The target was a Sel1 repeat family protein from an Oceanospirillaceae bacterium.

Target sequence: MHSLHPWQSQVLLSYSLEDEVDMSQSGGHEFKLACQYEYQQSYLRAQFWYQTSARKGHHQGQNNLAVIYALGRVEQASPVDALNWLLKSAEQGDPLAKRNLTCLRIDSQTLSNQRFVI

Starting minibinder sequence: DEVEVDLSKYGSLLIRLLLTLLLKKIKENEEMRKAFVKAYKKSGGNMTLDEIADVIDKLAKKYAKDDPEKLKEYKFVLKHFREAIEKQKAQ

Folding the sequences together gives this model.
Amino acid sequence: MHSLHPWQSQVLLSYSLEDEVDMSQSGGHEFKLACQYEYQQSYLRAQFWYQTSARKGHHQGQNNLAVIYALGRVEQASPVDALNWLLKSAEQGDPLAKRNLTCLRIDSQTLSNQRFVI
Amino acid sequence: DEVEVDLSKYGSLLIRLLLTLLLKKIKENEEMRKAFVKAYKKSGGNMTLDEIADVIDKLAKKYAKDDPEKLKEYKFVLKHFREAIEKQKAQ
Repeated sequence: MHSLHPWQSQVLLSYSLEDEVDMSQSGGHEFKLACQYEYQQSYLRAQFWYQTSARKGHHQGQNNLAVIYALGRVEQASPVDALNWLLKSAEQGDPLAKRNLTCLRIDSQTLSNQRFVI
Repeated sequence: DEVEVDLSKYGSLLIRLLLTLLLKKIKENEEMRKAFVKAYKKSGGNMTLDEIADVIDKLAKKYAKDDPEKLKEYKFVLKHFREAIEKQKAQ
């Protein structure tokens, strides 16, 4: 049993290379490429292509981008960015995103900044 | 004309994250940002979560009515925000 990142104890779900890609949406090719990089544990490259896929509106790309952010796989990720992409994916009806929203647990230390300037 | 919203005085971590997300989206639209700041200052920084949700709802309807994708985005995040507030009240 692998030791889980604190957020991973919530079993955040991602699509993998073995899952069927929704090719009815724009961004399916970028999503597939991102999955290949993630399999190789090339997280920065995976993040780039997931982001490209997600910006095109691809629901699986949005879900997987959110999970990369939530797991802290890239330095500039934040819980707010993870939540934003998860919500966009869930709005489209993505089943993994919906489950991830019900299981999301945020480390309180990640929210150390308790003030927002607007 | 900037203000600082003190997130620590509001509920659960999920509520604070949803509020942060809503405020970030409002900040992207200068007219909405200014209107929110005006309402927040008028309250003396003492808006309830329900009042915040109501204000943001009204601002989205007023300032994003000609941008259906943006309006949909605001409404979806607001839906989750209101649900989180109600869940907290039930506890």

Every structure and binding outcome here was computed, and none was measured.

We began with E2I, which was predicted to make binding no different. The binder's Glu2, in its opening loop, had rested against target Val117 and Ile118. Isoleucine might seem a natural partner for those greasy side chains, but the variant could not be placed reliably on the target, so its contacts were unknown. The starting sequence remained the working design.

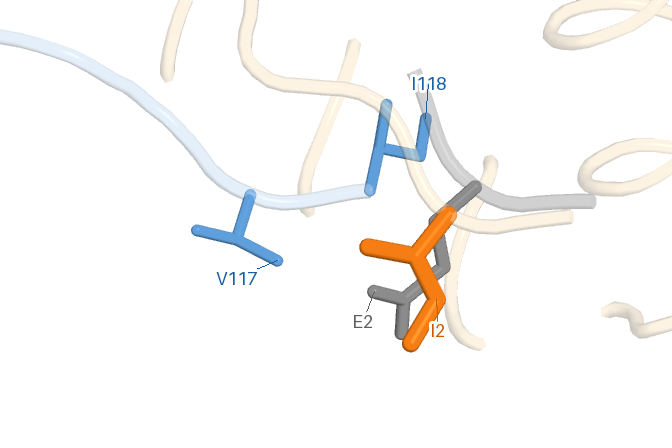
E2I beside target Val117 and Ile118, with the old side chain gray, the new one orange and the target's residues blue. In every panel, a dashed line is a polar contact in that particular model; some don't hold up in repeat predictions, and the text doesn't count them.

In this binder, the next step, L17Y/L23T/E73A, reduced predicted binding. On the binder's first helix, Leu17 had nestled among target Pro79, Val80, Ile106 and Leu111, and Leu23 against target Phe116 and Ile118. On its fourth helix, Glu73 had formed a salt bridge with target Lys88. No dependable arrangement emerged for the variant, which was set aside. Crowding, lost hydrophobic surface or the missing charge could each have contributed.

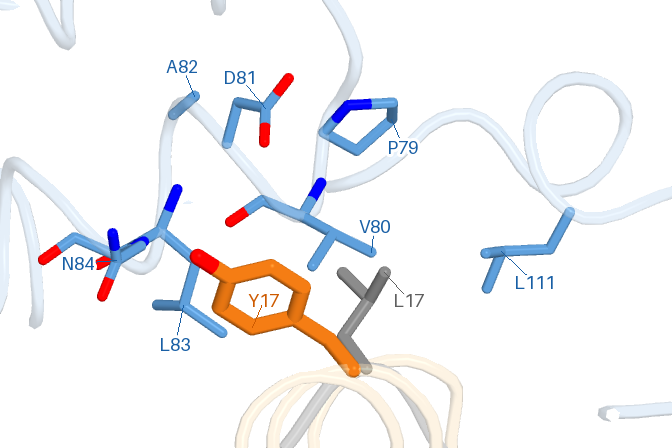
L17Y, overlaid on the earlier design's pose, near target Pro79, Val80, Leu83 and Leu111.

The L14K variant was a keeper, predicted to bind the target better, and became the working design. Leu14, on the binder's first helix, had made no consistent contact with the target, and the lysine only grazed target Leu101. So faint a contact did not explain the gain.

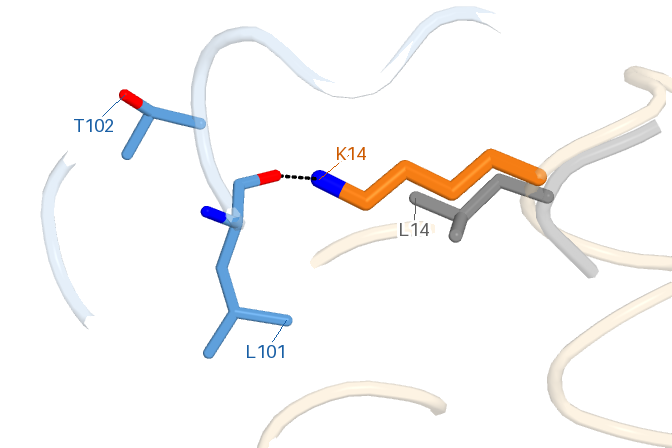
L14K with target Leu101 and Thr102.

R16H was neutral for predicted binding. Arg16, also on the binder's first helix, had brushed target Leu111 and Gln114, whereas the histidine settled against Leu111. Trading a long, charged side chain for a compact ring apparently balanced out, and arginine stayed.

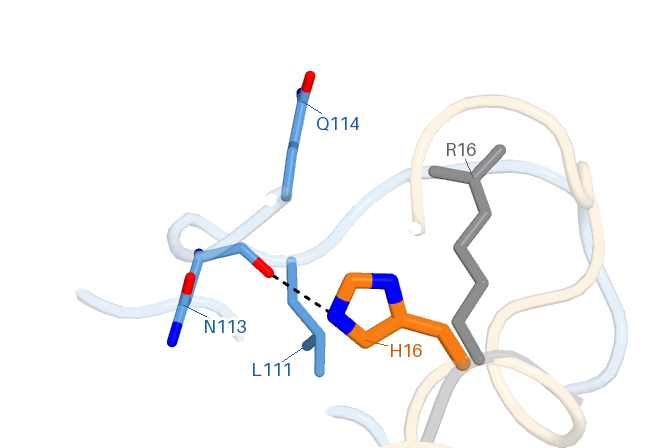
R16H with target Leu111, Asn113 and Gln114.

In silico, the K72N variant's affinity was on par with the working design. Lys72, on the binder's fourth helix, had leaned on target Glu91, and the asparagine hydrogen-bonded to that same residue. A new hydrogen bond need not be a net gain, since both partners could otherwise bond to water. The mutation was not kept.

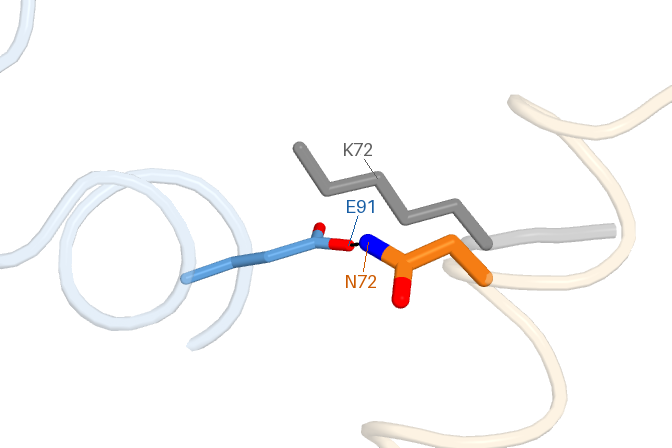
K72N beside target Glu91.

V3I/D6L/I26V made predicted binding far weaker and was discarded. In the binder's strand, Val3 had shared a backbone hydrogen bond with target Ile118, and Asp6 had formed a salt bridge with target Arg115. Binder Ile26, on the first helix, had also pressed against target Ile118. Leucine could not have preserved the salt bridge, and the other mutations may have disturbed the fit around the target's last residue. With no trustworthy model of the complex, none could be singled out.

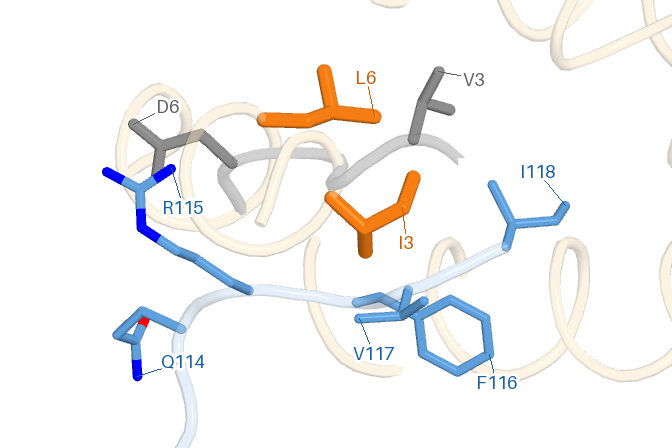
V3I and D6L, overlaid on the earlier design's pose, along target Gln114 to Ile118.

In this binder, K24W sharply reduced computed binding. Lys24, on the binder's first helix, had done two jobs, pairing with the charge of target Asp81 and lying against target Phe116. Where the variant would sit was uncertain. One plausible reading was that a broad, rigid indole could not fit where a slender, flexible chain had. Lysine stayed.

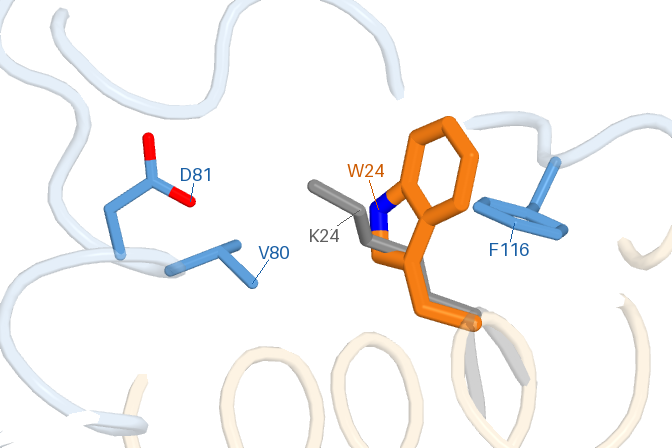
K24W, overlaid on the earlier design's pose, near target Val80, Asp81 and Phe116.

The K25M/K62A variant was one to drop, as it was predicted to bind worse. Lys25, on the binder's first helix, had hydrogen-bonded to target Asn84, although it sat near the like charge of target Lys88. Methionine made no lasting contact. Binder position 62, on the third helix, had no regular target partner before or after, and binder Leu7 gained contact with target Phe116. The lost hydrogen bond was the visible suspect, though an effect of K62A on the fold could not be excluded.

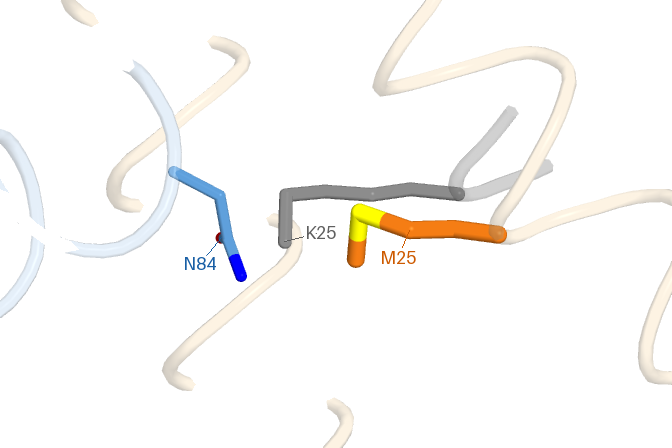
K25M beside target Asn84.

V5T/L21V/K24T was strongly unfavorable for predicted binding and was left behind. Binder Val5 had paired backbone to backbone with target Phe116, and binder Leu21, on the first helix, had covered target Val80, Leu83 and Asn84. The binder also gave up the lysine that reached target Asp81. The variant's placement was unresolved, so the cause stayed open. Valine and threonine are short, branched near the backbone and less comfortable in helices, which may have hurt both packing and shape.

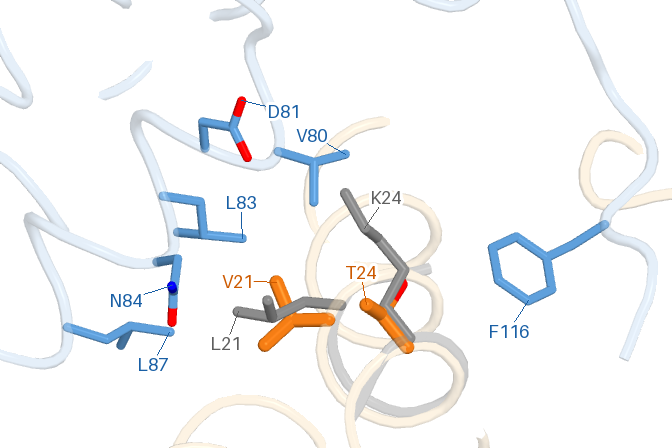
L21V and K24T, overlaid on the earlier design's pose, near target Val80, Asp81, Leu83, Asn84 and Phe116.

In silico, the F76M/H80Y variant's affinity improved over the working design, and both mutations, on the binder's fourth helix, were carried forward. Binder Phe76 had lain against target Leu87, Ala90 and Glu91; methionine exchanged the Ala90 contact for one with target Lys88. Binder Tyr80 kept the histidine's contact with target Leu87 and added a hydrogen bond to target Glu91.

Elsewhere, binder Lys79 formed a salt bridge with that glutamate as binder Lys72 left it. Binder Lys14 and Glu73 came to rest on target Leu104 and Lys88, respectively, and binder Lys25 no longer sat close to the latter's positive charge. Tyrosine's ring and hydroxyl seemed well suited to a leucine beside a glutamate, but the credit belonged to the pair of mutations.

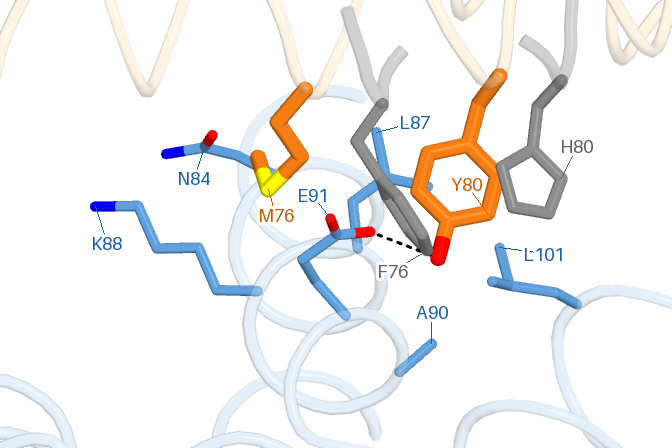
F76M and H80Y with target Leu87, Lys88, Ala90 and Glu91.

L23E/V77L made modelled binding much weaker and was rejected. Binder Leu23 had touched both Phe116 and Ile118 of the target. Glutamate kept the first, lost the second and hydrogen-bonded to the backbone of target Val117. On the binder's fourth helix, Val77 had sat against target Leu87, while leucine only skimmed that residue and target Asn84. The binder's packing around target Phe116 shifted, and its hydrogen bonds from Leu7 to target Gln114 and from Lys25 to target Asn84 disappeared. A charge in a hydrophobic patch was a likely cost, though V77L may have shared the blame.

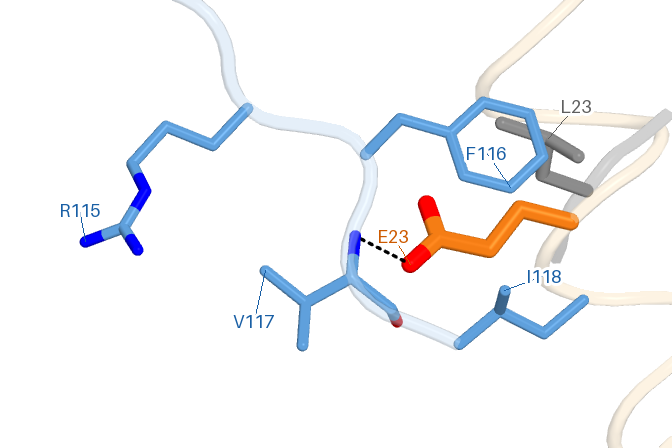
L23E with target Arg115, Phe116, Val117 and Ile118.

In this binder, L13W did not appreciably alter predicted binding. Leu13, on the binder's first helix, had contacted target Ile106 and Leu111. Tryptophan kept both and spread onto target Leu104 and Arg105, but binder Lys14 lost its own contact with target Leu104. The larger ring may simply have traded one interaction for another, and it was not adopted.

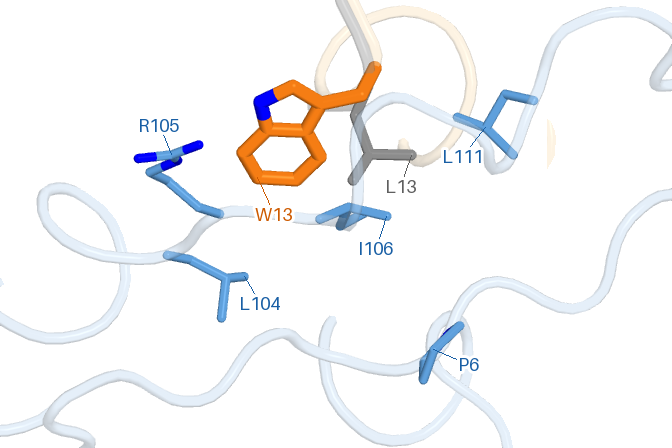
L13W with target Leu104, Arg105, Ile106 and Leu111.

The L21Q variant was dropped, with far worse predicted binding. Where binder Leu21 had covered target Val80, Leu83 and Asn84, glutamine hydrogen-bonded to Asn84 and leaned on target Leu87. The disturbance spread: binder Thr20 left target Val80, binder Lys24 lost its salt bridge, binder Lys14 changed partners, and binder Glu73 approached the like charge of target Glu91. This single mutation suggested that a hydrogen bond was poor compensation for hydrophobic packing here.

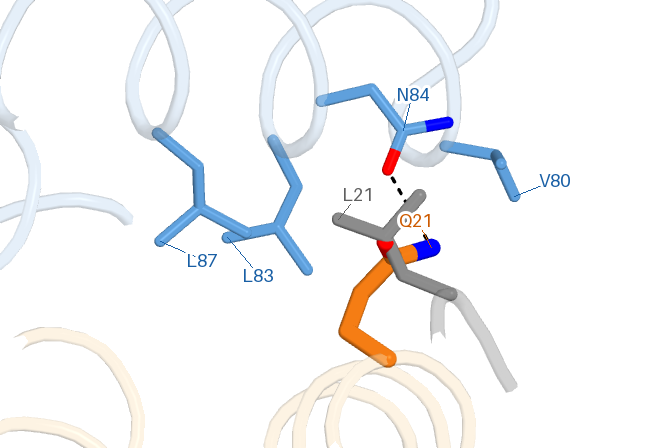
L21Q with target Val80, Leu83, Asn84 and Leu87.

K14I/Y80H was unfavorable for computed binding, so the working design stood. At binder position 14, isoleucine met target Leu104 as lysine had. At position 80, histidine stayed on target Leu87 but lacked the hydrogen bond to target Glu91. Binder Leu21, Ile26 and Glu73 also lost packing against target Leu83, Ile118 and Lys88, respectively. This fitted a useful role for the tyrosine hydroxyl, but Lys14 had helped on its own earlier, so either loss could have mattered.

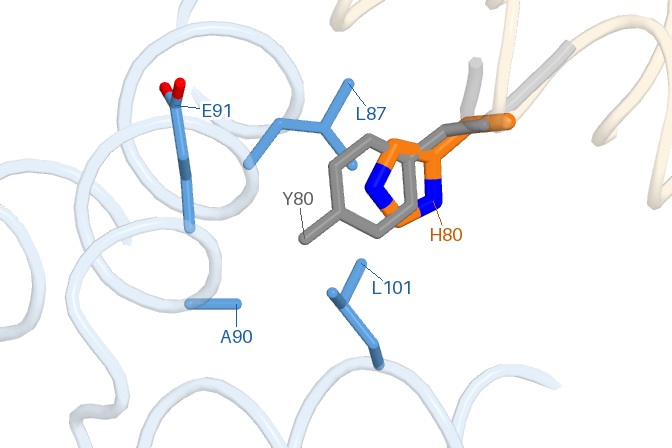
Y80H with target Leu87, Ala90, Glu91 and Leu101.

In silico, the V5L/R16V variant's affinity was level with the working design. Binder Leu5 retained valine's backbone bond to target Phe116, an interaction that needs no particular side chain. Binder Val16 sat against target Leu111 and Gln114, where arginine had only brushed target Leu111 and Ser112. Binder Ser8 gained hydrogen bonds to the backbone nearby, while binder Glu73 lost its packing on target Lys88. The added contacts brought no clear benefit, and neither mutation was kept.

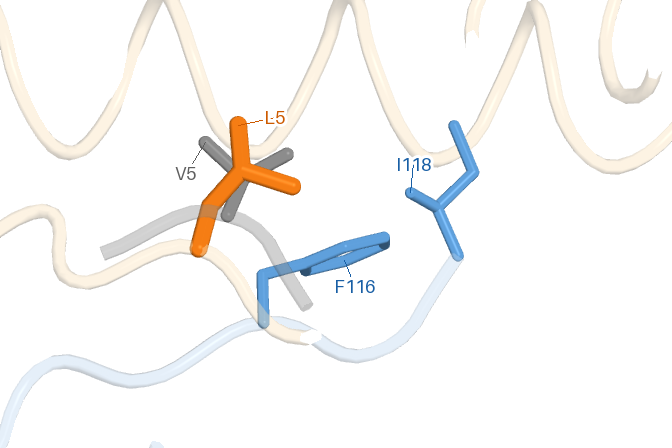
V5L with target Phe116 and Ile118.

L13G/T20E/K79R made predicted binding stronger and became the working design. Binder Gly13 was left with only a trace of leucine's contact with target Ile106 and Leu111. Further along the first helix, Glu20 preserved threonine's packing against target Val80 and Phe116, and its longer side chain added a hydrogen bond to target Gln114. Binder Arg79 maintained the salt bridge to target Glu91, and binder Arg16 settled onto target Leu111. The new hydrogen bond was an attractive explanation, but no variant tested it alone.

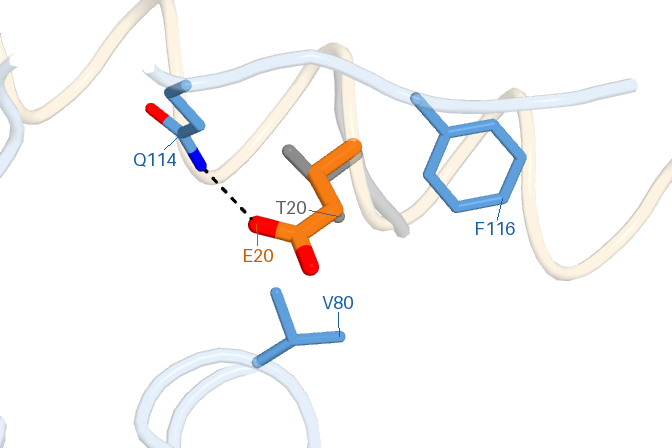
T20E with target Val80, Gln114 and Phe116.

In this binder, K24E left predicted binding about the same and was not retained. The salt bridge to target Asp81 gave way to neighboring negative charges, and binder Leu7 lost its packing on target Gln114, yet binder Glu24 still lay against target Phe116. Set beside the tryptophan result, this suggested that a long, flexible shape mattered more at position 24 than the sign of the charge.

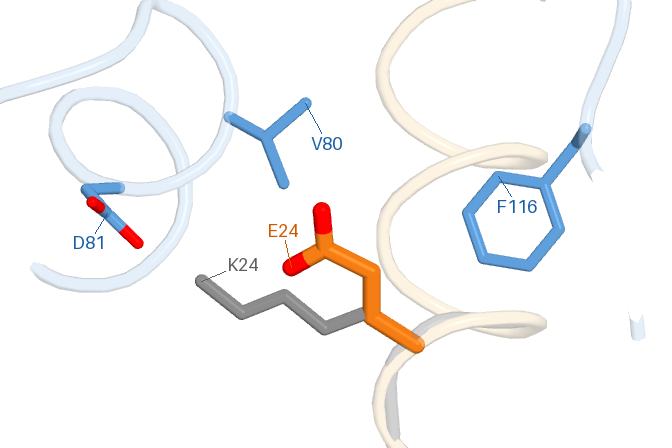
K24E with target Val80, Asp81 and Phe116.

The best design overall therefore carried L13G/L14K/T20E/F76M/K79R/H80Y. It was predicted to bind far better than the start, and its interface was modelled with confidence.

Final sequence: DEVEVDLSKYGSGKIRLLLELLLKKIKENEEMRKAFVKAYKKSGGNMTLDEIADVIDKLAKKYAKDDPEKLKEYKMVLRYFREAIEKQKAQ

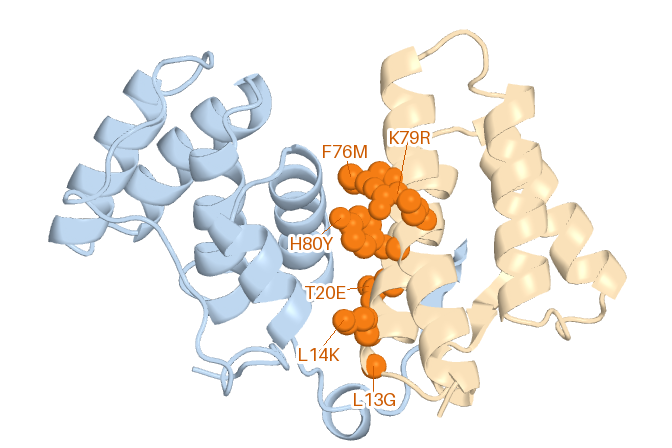
The whole final complex, with the target pale blue, the binder pale orange and the side chains that differ from the start as orange spheres.

So what did this target want? The predictions favored a binder that gripped both its terminal strand and its helical face. Binder Val3, Val5 and Leu7 paired with the backbone of target Ile118, Phe116 and Gln114, while hydrophobic binder residues Leu23, Ile26, Phe36 and Val37 gathered around target Ile118. Binder leucines 17, 18 and 21 covered the patch around target Pro79, Val80 and Leu83, with the clearest evidence for Leu21.

Around that core, the predictions favored side chains able to combine packing with polar contacts: binder Lys14, a long flexible residue at 24, and a hydrogen-bond donor at 25. Binder Glu20 facing target Gln114, and binder Met76, Arg79 and Tyr80 around target Glu91, also belonged to the preferred design, although, like position 25, they were only tested in combinations. Binder positions 13, 16 and 72 tolerated change.

The predictions argued against a polar residue at binder position 21 and a bulky ring at 24, and less directly against a charge at 23 or short, branched replacements along the first helix. Above all, they did not favor gaining a hydrogen bond at the expense of the hydrophobic core.